# Substitutions in a minibinder against N5-carboxyaminoimidazole ribonucleotide mutase

The target was N5-carboxyaminoimidazole ribonucleotide mutase.

Target sequence: MKVAVVMGSKSDYPKLEEGIKLLEKYGIEVVARALSAHRTPEQLSIFLKEIEDDTDVIIAAAGKAAHLPGVIASQTLIPVIGLPIKSSTMDGLDSLLSIVQMPKGIPVATVTIDLGLNAALLALQIMTLKYPKLKEDLKSYREEMAQKVLEDDKNLRG

Starting binder: MTEEEKQEILEYYRDNLIEEAYWQKRLGKPNPENYNLELRRLYFKRAAKKTAYAMGEDPDDYGVDNLDYDELIKLLAKLFGVEEYFQ

Predicted structure:
């Protein structure tokens, strides 16, 4: 069970960290790489070849390298989840648009700006189709969310 | 806007424009049968406006709101000096 996380700069890592920890909690191997479509194109292609047969999902960050998820999707059949990332000067909308505007035949699944946890949860959902044991982990995750809401409700009434 | 903030914006849109050139070479020029061209035009319209402002210019001087996709790409390539990527 393996997920690759690709970002154009390590400055994107803080938005991915919580999702990475979630996947690792459920026994999923995570390989994180800083690779760029135009600054390190050969290294990206080598990496995609290396993971071709052993990786279930790719999470690709679209920070300053906003086209990274799309370039990855054009070079692999592994499902790609794009994460648009906001910076202090860019609001993330342009990165979101870069991901969702893929041409016909080359889809990228997209989650909301900066929410790397949802990218990881979507990867987990996809992987339940191949690894039924992960289905119980995802159900437990949702039960914990529900219990947290009920706990908060109880505290408002206290 | 600080000079550092302007350079971050300009680097962002320059890199995205160069990547658009690589997509055109790999997949062909965007056309109505394979793309939502209006959405791509809106994206590059945003890019052209933000680039002009970051350069201390007025996007209205370039008529940005009235440019189609091809005209927006030509404008941006000229502003960044990267026309060679689109040959």

Every structure and outcome here was a computed prediction, not a laboratory measurement.

## The two helices around target Asp94

Trial 1 combined Y13Q and L39G. In the binder's first helix, Tyr13 had packed on target Met90 and Asp94 and hydrogen-bonded to the latter; in its second, Leu39 had rested on target Gln101. The predicted verdict was reduced binding, so the starting design remained the current lead. No reliable pose emerged. Both substitutions removed packing surface, and glycine may also have weakened the helix.

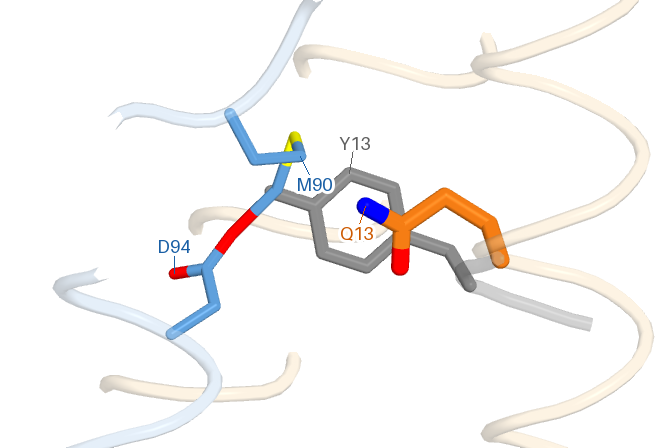
Y13Q beside target Met90 and Asp94, with the old side chain gray, the new one orange and target residues blue. Throughout, dashed lines are the polar contacts of just the one model drawn; the discussion ignores those that don't recur across predictions.

Trial 2 made Y12K and E19V in the first helix. Tyr12 had packed on target Lys64, Met90 and Asp94 and hydrogen-bonded to Ser95, while Glu19 had lain against target His67 and Val71. The mutant was expected to bind far less avidly than the current lead and was dropped. Its placement was uncertain, but trading a broad ring for a positive charge near target Lys64 was a plausible cause.

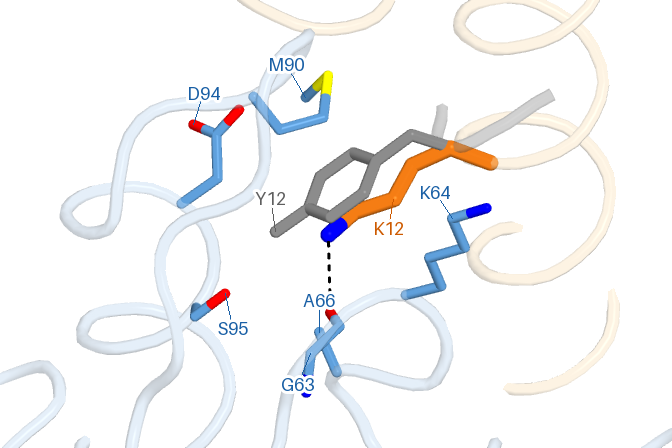
Y12K among target Gly63, Lys64, Ala66, Met90, Asp94 and Ser95.

Trial 3 altered the binder by E5N and K50R. Glu5, in the first helix, had touched target Thr89, and Lys50, in the second, had formed a salt bridge with target Asp94. The modelled grip loosened, and the pair was discarded. Arginine preserved the charge, and without a dependable pose the loss went unexplained.

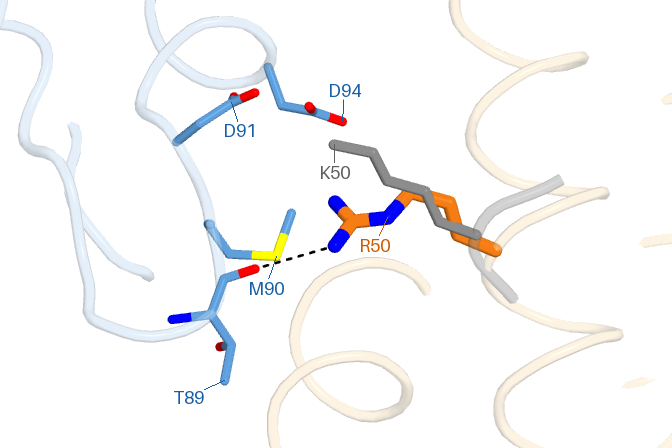
K50R near target Thr89, Met90, Asp91 and Asp94.

## The face from target Gly63 to Ile106

Trial 4 brought Y12W, W23M, L27Y and R40K. Tyr12 still sat by target Lys64, Met90, Asp94 and Ser95. Further along that helix, Trp23 had covered target Gly70, Val71, Ser74 and Met102, and Leu27 had touched target Pro103. Second-helix Arg40 had hydrogen-bonded with target Gln101. Versus the current lead, this variant was predicted to be the stronger binder, and it took over.

Trp12 gave up the Ser95 bonds but added packing on target Ala66 and a hydrogen bond to the target's Gly63 backbone, probably through its indole NH. Met23 kept only target Met102, while Tyr27 packed on target Ser74, Pro103 and Ile106 and hydrogen-bonded to Ser74. Lys40 packed on target Gln101. The larger ring at 12 may have filled its site better, though no substitution was tested alone.

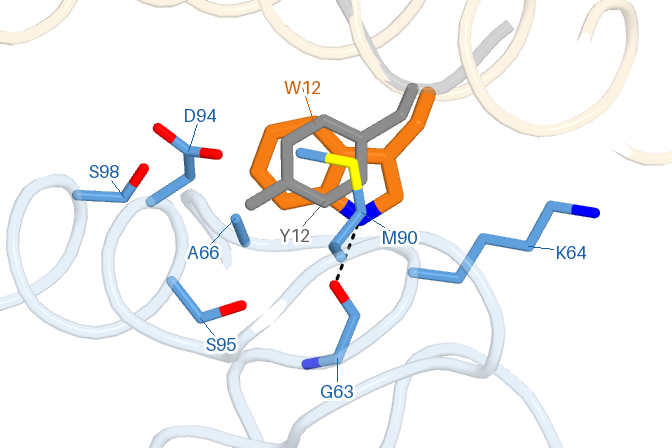
Y12W among target Gly63, Lys64, Ala66, Met90, Asp94, Ser95 and Ser98.

Trial 5 paired R26K with Y43F. First-helix Arg26 had hydrogen-bonded to the backbone of target Ser74, and second-helix Tyr43 had packed on target Asp94, Leu97 and Gln101. The computed verdict was improved binding, and both were kept. Lys26 only grazed Ser74, while Phe43 retained the tyrosine's partners. Binder Leu42 gained target Leu97, and binder Leu39 lost target Gln101. Perhaps the hydroxyl had been a burden, since burying a polar group without a partner costs energy.

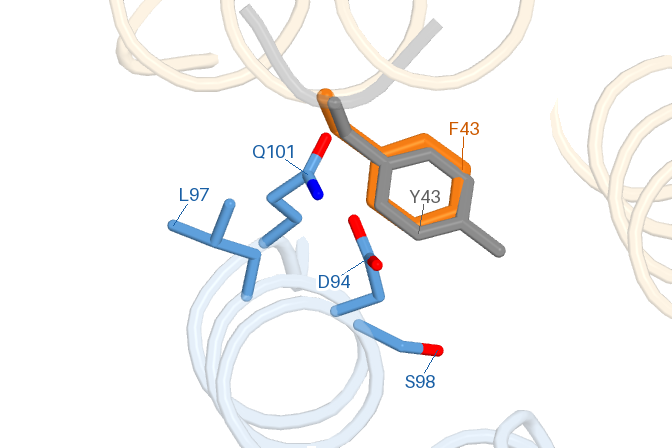
Y43F against target Asp94, Leu97, Ser98 and Gln101.

Trial 6 introduced N16Q and L39I. Binder Asn16 had only brushed target Ala66 and Ser98, and Leu39 now rested on target Leu97. The mutant was predicted to bind more avidly and became the current lead. Gln16 hydrogen-bonded to target His67, possibly thanks to its extra methylene, whereas Ile39 made only glancing contacts. Binder Trp12 also gained a bond to the target's Lys64 backbone, and binder Glu19 reached target His38.

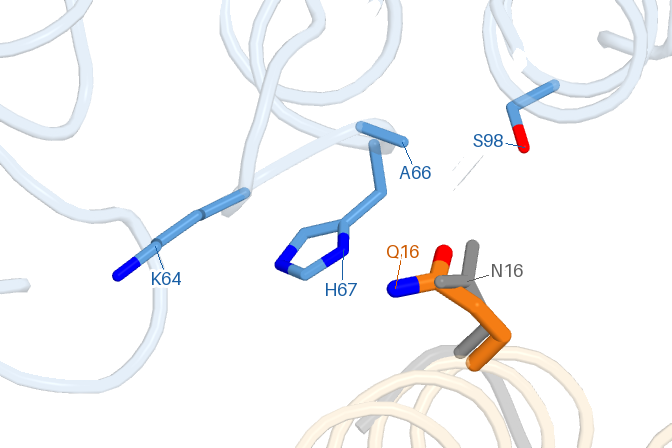
N16Q near target Lys64, Ala66, His67 and Ser98.

Trial 7 altered the binder by Y27L and Y35W. Tyr27 had packed on target Pro103, and Tyr35, in the binder's loop, on target Met102 and Pro103. The predicted grip stayed about as it was, so neither was adopted. Leu27 touched target Ser74, Pro103 and Ile106, while Trp35 kept only Pro103. This patch seemed to accept different hydrophobic shapes, although opposing effects could have cancelled.

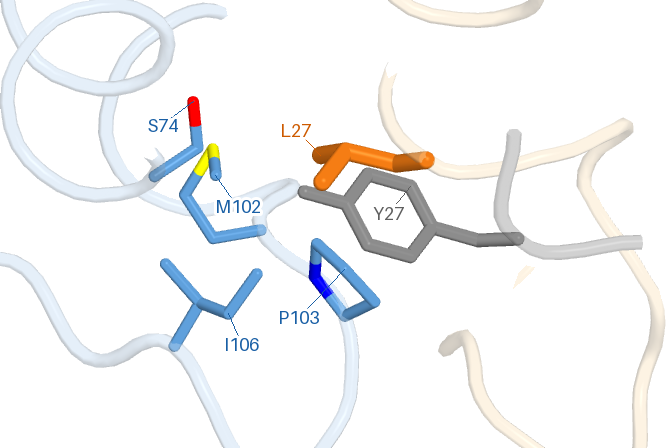
Y27L beside target Ser74, Met102, Pro103 and Ile106.

Trial 8 made Y13W and P32E. Tyr13 had kept its packing on target Met90 and Asp94 and its hydrogen bond to Asp94; loop residue Pro32 had no lasting target contact. Versus the current lead, the variant was probably the stronger binder in the prediction, and both were carried forward. Trp13 packed only on Asp94, and Glu32 made no lasting contact either. Binder Tyr27, Ile39 and Phe43 picked up target Ile106, Gln101 and Ser98, respectively. The substituted residues' own contacts did not explain the gain, so the binder may have settled differently.

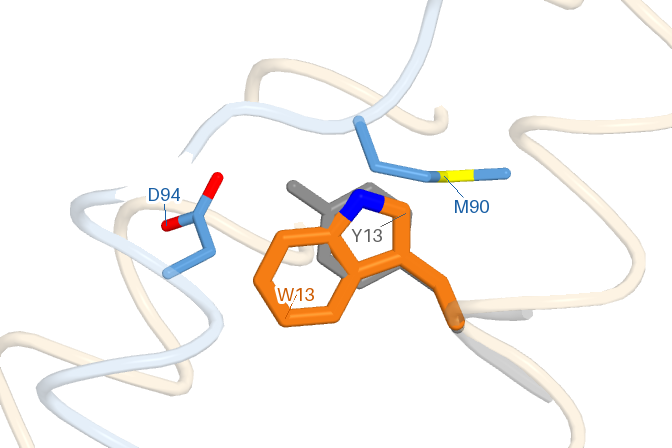
Y13W beside target Met90 and Asp94.

## The polar side chains of the first helix

Trial 9 combined D15E and E20K. Binder Asp15 had barely reached target His38, and Glu20 had skimmed target Gln101. The predicted verdict was sharply reduced binding, and the pair was rejected. Glu15 did hydrogen-bond to His38, but Lys20 had no steady partner, and binder Met23 lost target Met102. Reversing the charge at 20 may have disturbed the binder's fold or seating more than a new bond could repay.

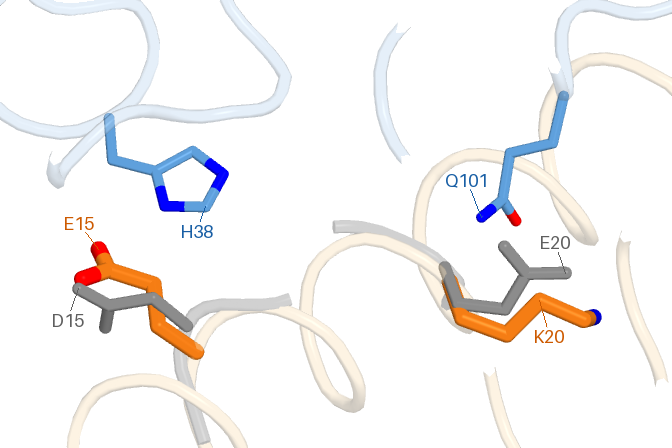
D15E and E20K with target His38 and Gln101.

Trial 10 tested E5I and E8K. Both binder glutamates had packed on target Thr89, and Glu8 had also hydrogen-bonded to it and touched target Met90. The mutant was expected to bind less avidly than the current lead, which stayed. Ile5 hardly met Thr89, and Lys8 kept only its packing there. Lysine could not accept a hydrogen bond as glutamate could, and it may have been repelled by target Lys64.

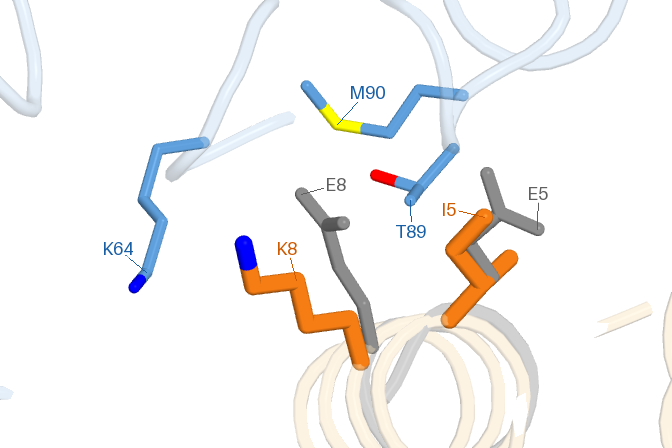
E8K and E5I near target Lys64, Thr89 and Met90.

Trial 11 altered the binder by Q16M and E19N. By now Gln16 only brushed target Ala66 and His67, while Glu19 hydrogen-bonded to target His38 and packed on His67. The modelled grip was essentially unchanged, and neither was kept. Met16 packed on Ala66 and His67; the shorter Asn19 held His67 but lost His38. Added packing may have offset the missing bond.

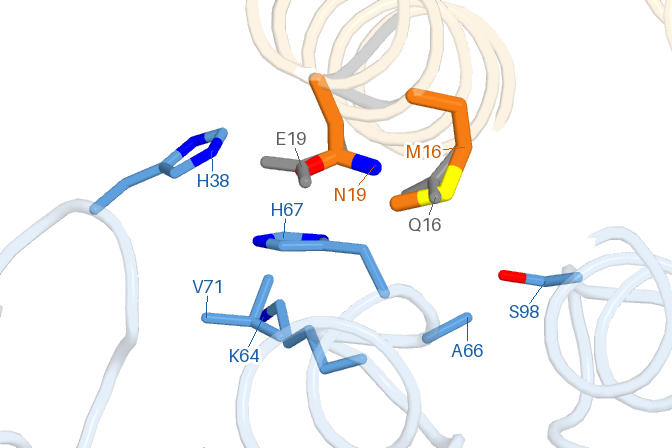
E19N and Q16M among target His38, Lys64, Ala66, His67, Val71 and Ser98.

## The binder's loop and the flanking helices

Trial 12 brought E33L, N34H, Y35N and K40L. In the binder's loop, Glu33 had grazed target Lys104, Asn34 had made a backbone-to-backbone hydrogen bond with it, and Tyr35 had packed on target Met102 and Pro103. Lys40 had hydrogen-bonded to and packed on target Gln101. Versus the current lead, this variant was predicted to be much the weaker binder and was set aside. Leu33 and Asn35 had no steady contacts, His34 barely met Lys104, and Leu40 kept only packing. Losing the ring and the backbone bond together probably unfastened the loop, despite a new bond from binder Asn36 to the target's Gln101 backbone.

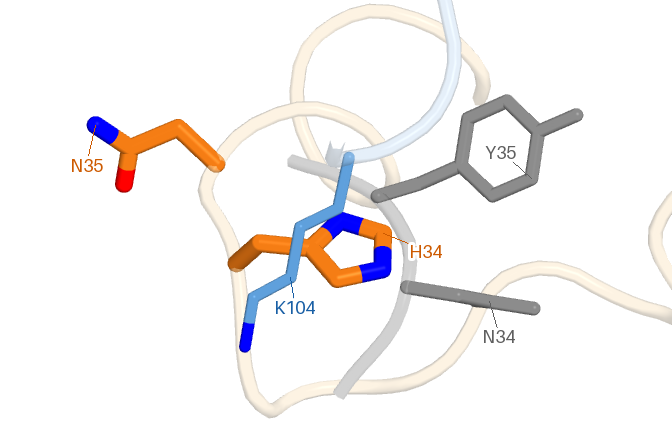
Y35N and N34H near target Lys104, with the old binder laid onto the new pose.

Trial 13 paired D15M with L42I. Asp15 had lightly touched target His38, and second-helix Leu42 had packed on target Leu97. The computed verdict was roughly unchanged binding, so the current lead stood. Met15 just reached target Lys64, and Ile42 only skimmed Leu97, suggesting that neither position bore much load.

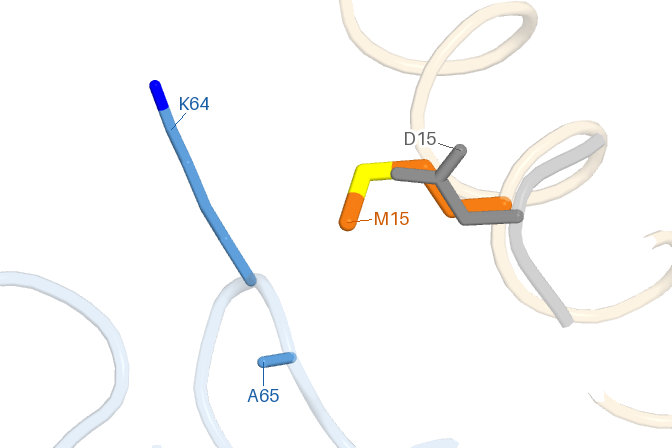
D15M near target Lys64 and Ala65.

Trial 14 made E33W and F43M. Glu33 had lain at the fringe of target Lys104, while Phe43 had packed on target Leu97, Ser98 and Gln101. The mutant was expected to bind far less avidly and was dropped. No trustworthy pose was found. Flexible methionine may have been a poor replacement for a flat ring, though the bulky loop substitution could also have mattered.

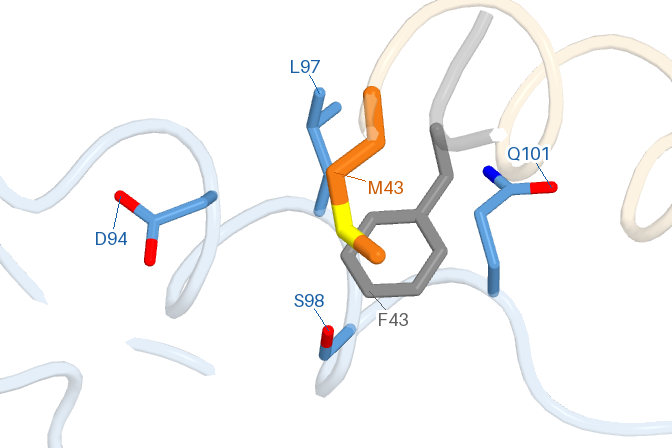
F43M beside target Asp94, Leu97, Ser98 and Gln101.

## The region around target Thr89 to Asp94

Trial 15 altered the binder by E33A and R46K. Glu33 had made its faint contact with target Lys104; second-helix Arg46 had formed salt bridges with target Asp91 and Asp94 and packed on Leu93. The predicted grip loosened, and both were discarded. Ala33 still grazed Lys104. Lys46 kept both bridges but packed on target Asp94 and Leu97 instead of Leu93, and binder Tyr27 lost target Ile106. Arginine's broad guanidinium group may have fitted better, or the acid at 33 may have helped near Lys104.

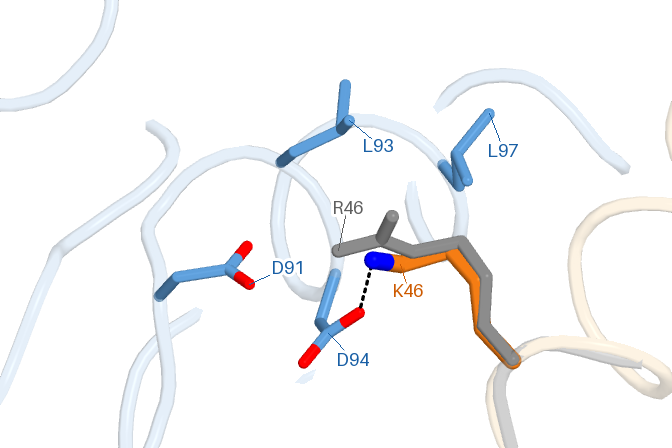
R46K among target Asp91, Leu93, Asp94 and Leu97.

Trial 16 combined Y22M and R46F. First-helix Tyr22 had no lasting target contact, while Arg46 had bridged target Asp91 and Asp94. Versus the current lead, the variant was predicted to be a far weaker binder and was rejected. Its pose was unresolved, but phenylalanine would likely have left the two carboxylates facing a nonpolar ring.

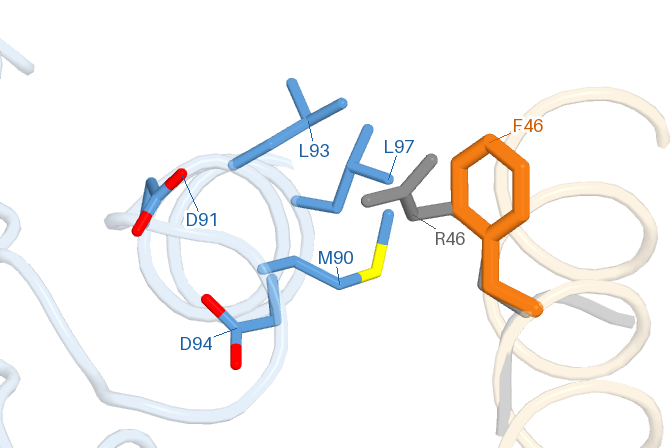
R46F near target Met90, Asp91, Leu93, Asp94 and Leu97.

Trial 17 tested E8M and E20A. Binder Glu8 had hydrogen-bonded to target Thr89 and packed on it and Met90; Glu20 had barely met target Gln101. The predicted verdict was greatly reduced binding, and neither was kept. No convincing pose emerged. As in trials 9 and 10, removing one of these glutamates accompanied a loss, perhaps through the Thr89 bond at 8 or an indirect role at 20.

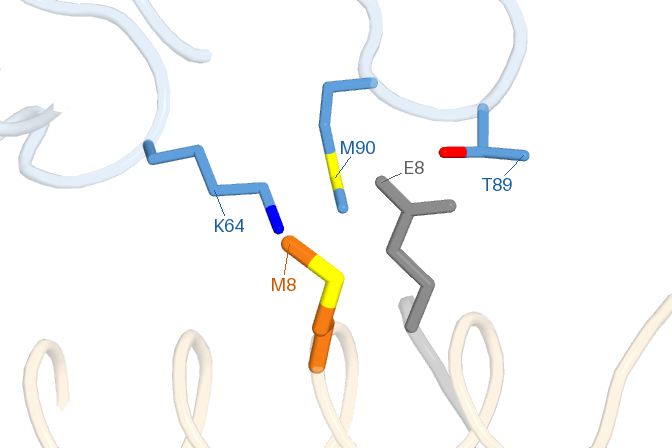
E8M near target Lys64, Thr89 and Met90, with the variant laid onto the earlier design's pose.

## What this target wanted from a binder

The best design came from trial 8 and carried the substitutions of trials 4, 5, 6 and 8. It had a confidently modelled interface and was predicted to bind far better than the starting design.

Final binder: MTEEEKQEILEWWRDQLIEEAYMQKKYGKPNEENYNLEIKRLFFKRAAKKTAYAMGEDPDDYGVDNLDYDELIKLLAKLFGVEEYFQ

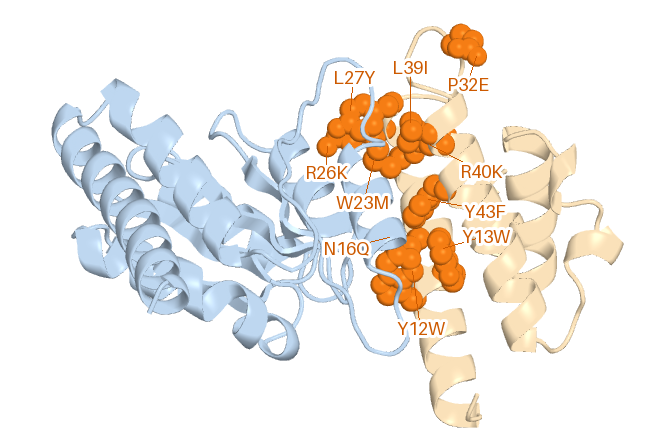
The final complex, with the target pale blue, the binder pale orange and side chains that differ from the start as orange spheres.

Because substitutions always came in groups, each preference remained an inference. The predictions favored aromatic rings at binder positions 12, 13 and 43: tryptophans by target Asp94, with Trp12 extending to Gly63, Lys64, Ala66 and Met90, and phenylalanine on target Leu97, Ser98 and Gln101. They also favored binder Arg46 and Lys50 opposite target Asp91 and Asp94, and binder Glu8 at target Thr89.

At the other end, they favored hydrophobic cover for target Met102 and Pro103 from binder positions 23, 27 and 35, along with binder Asn34's backbone bond to target Lys104 and binder Lys40's bond to target Gln101. Binder positions 15, 16, 19 and 42 tolerated some change.

The changes to avoid, by these predictions, were removing the binder's rings at 12, 13, 35 or 43, replacing its Arg46, and giving up its glutamates at 5, 8, 20 or 33, even though the last two hardly touched the target.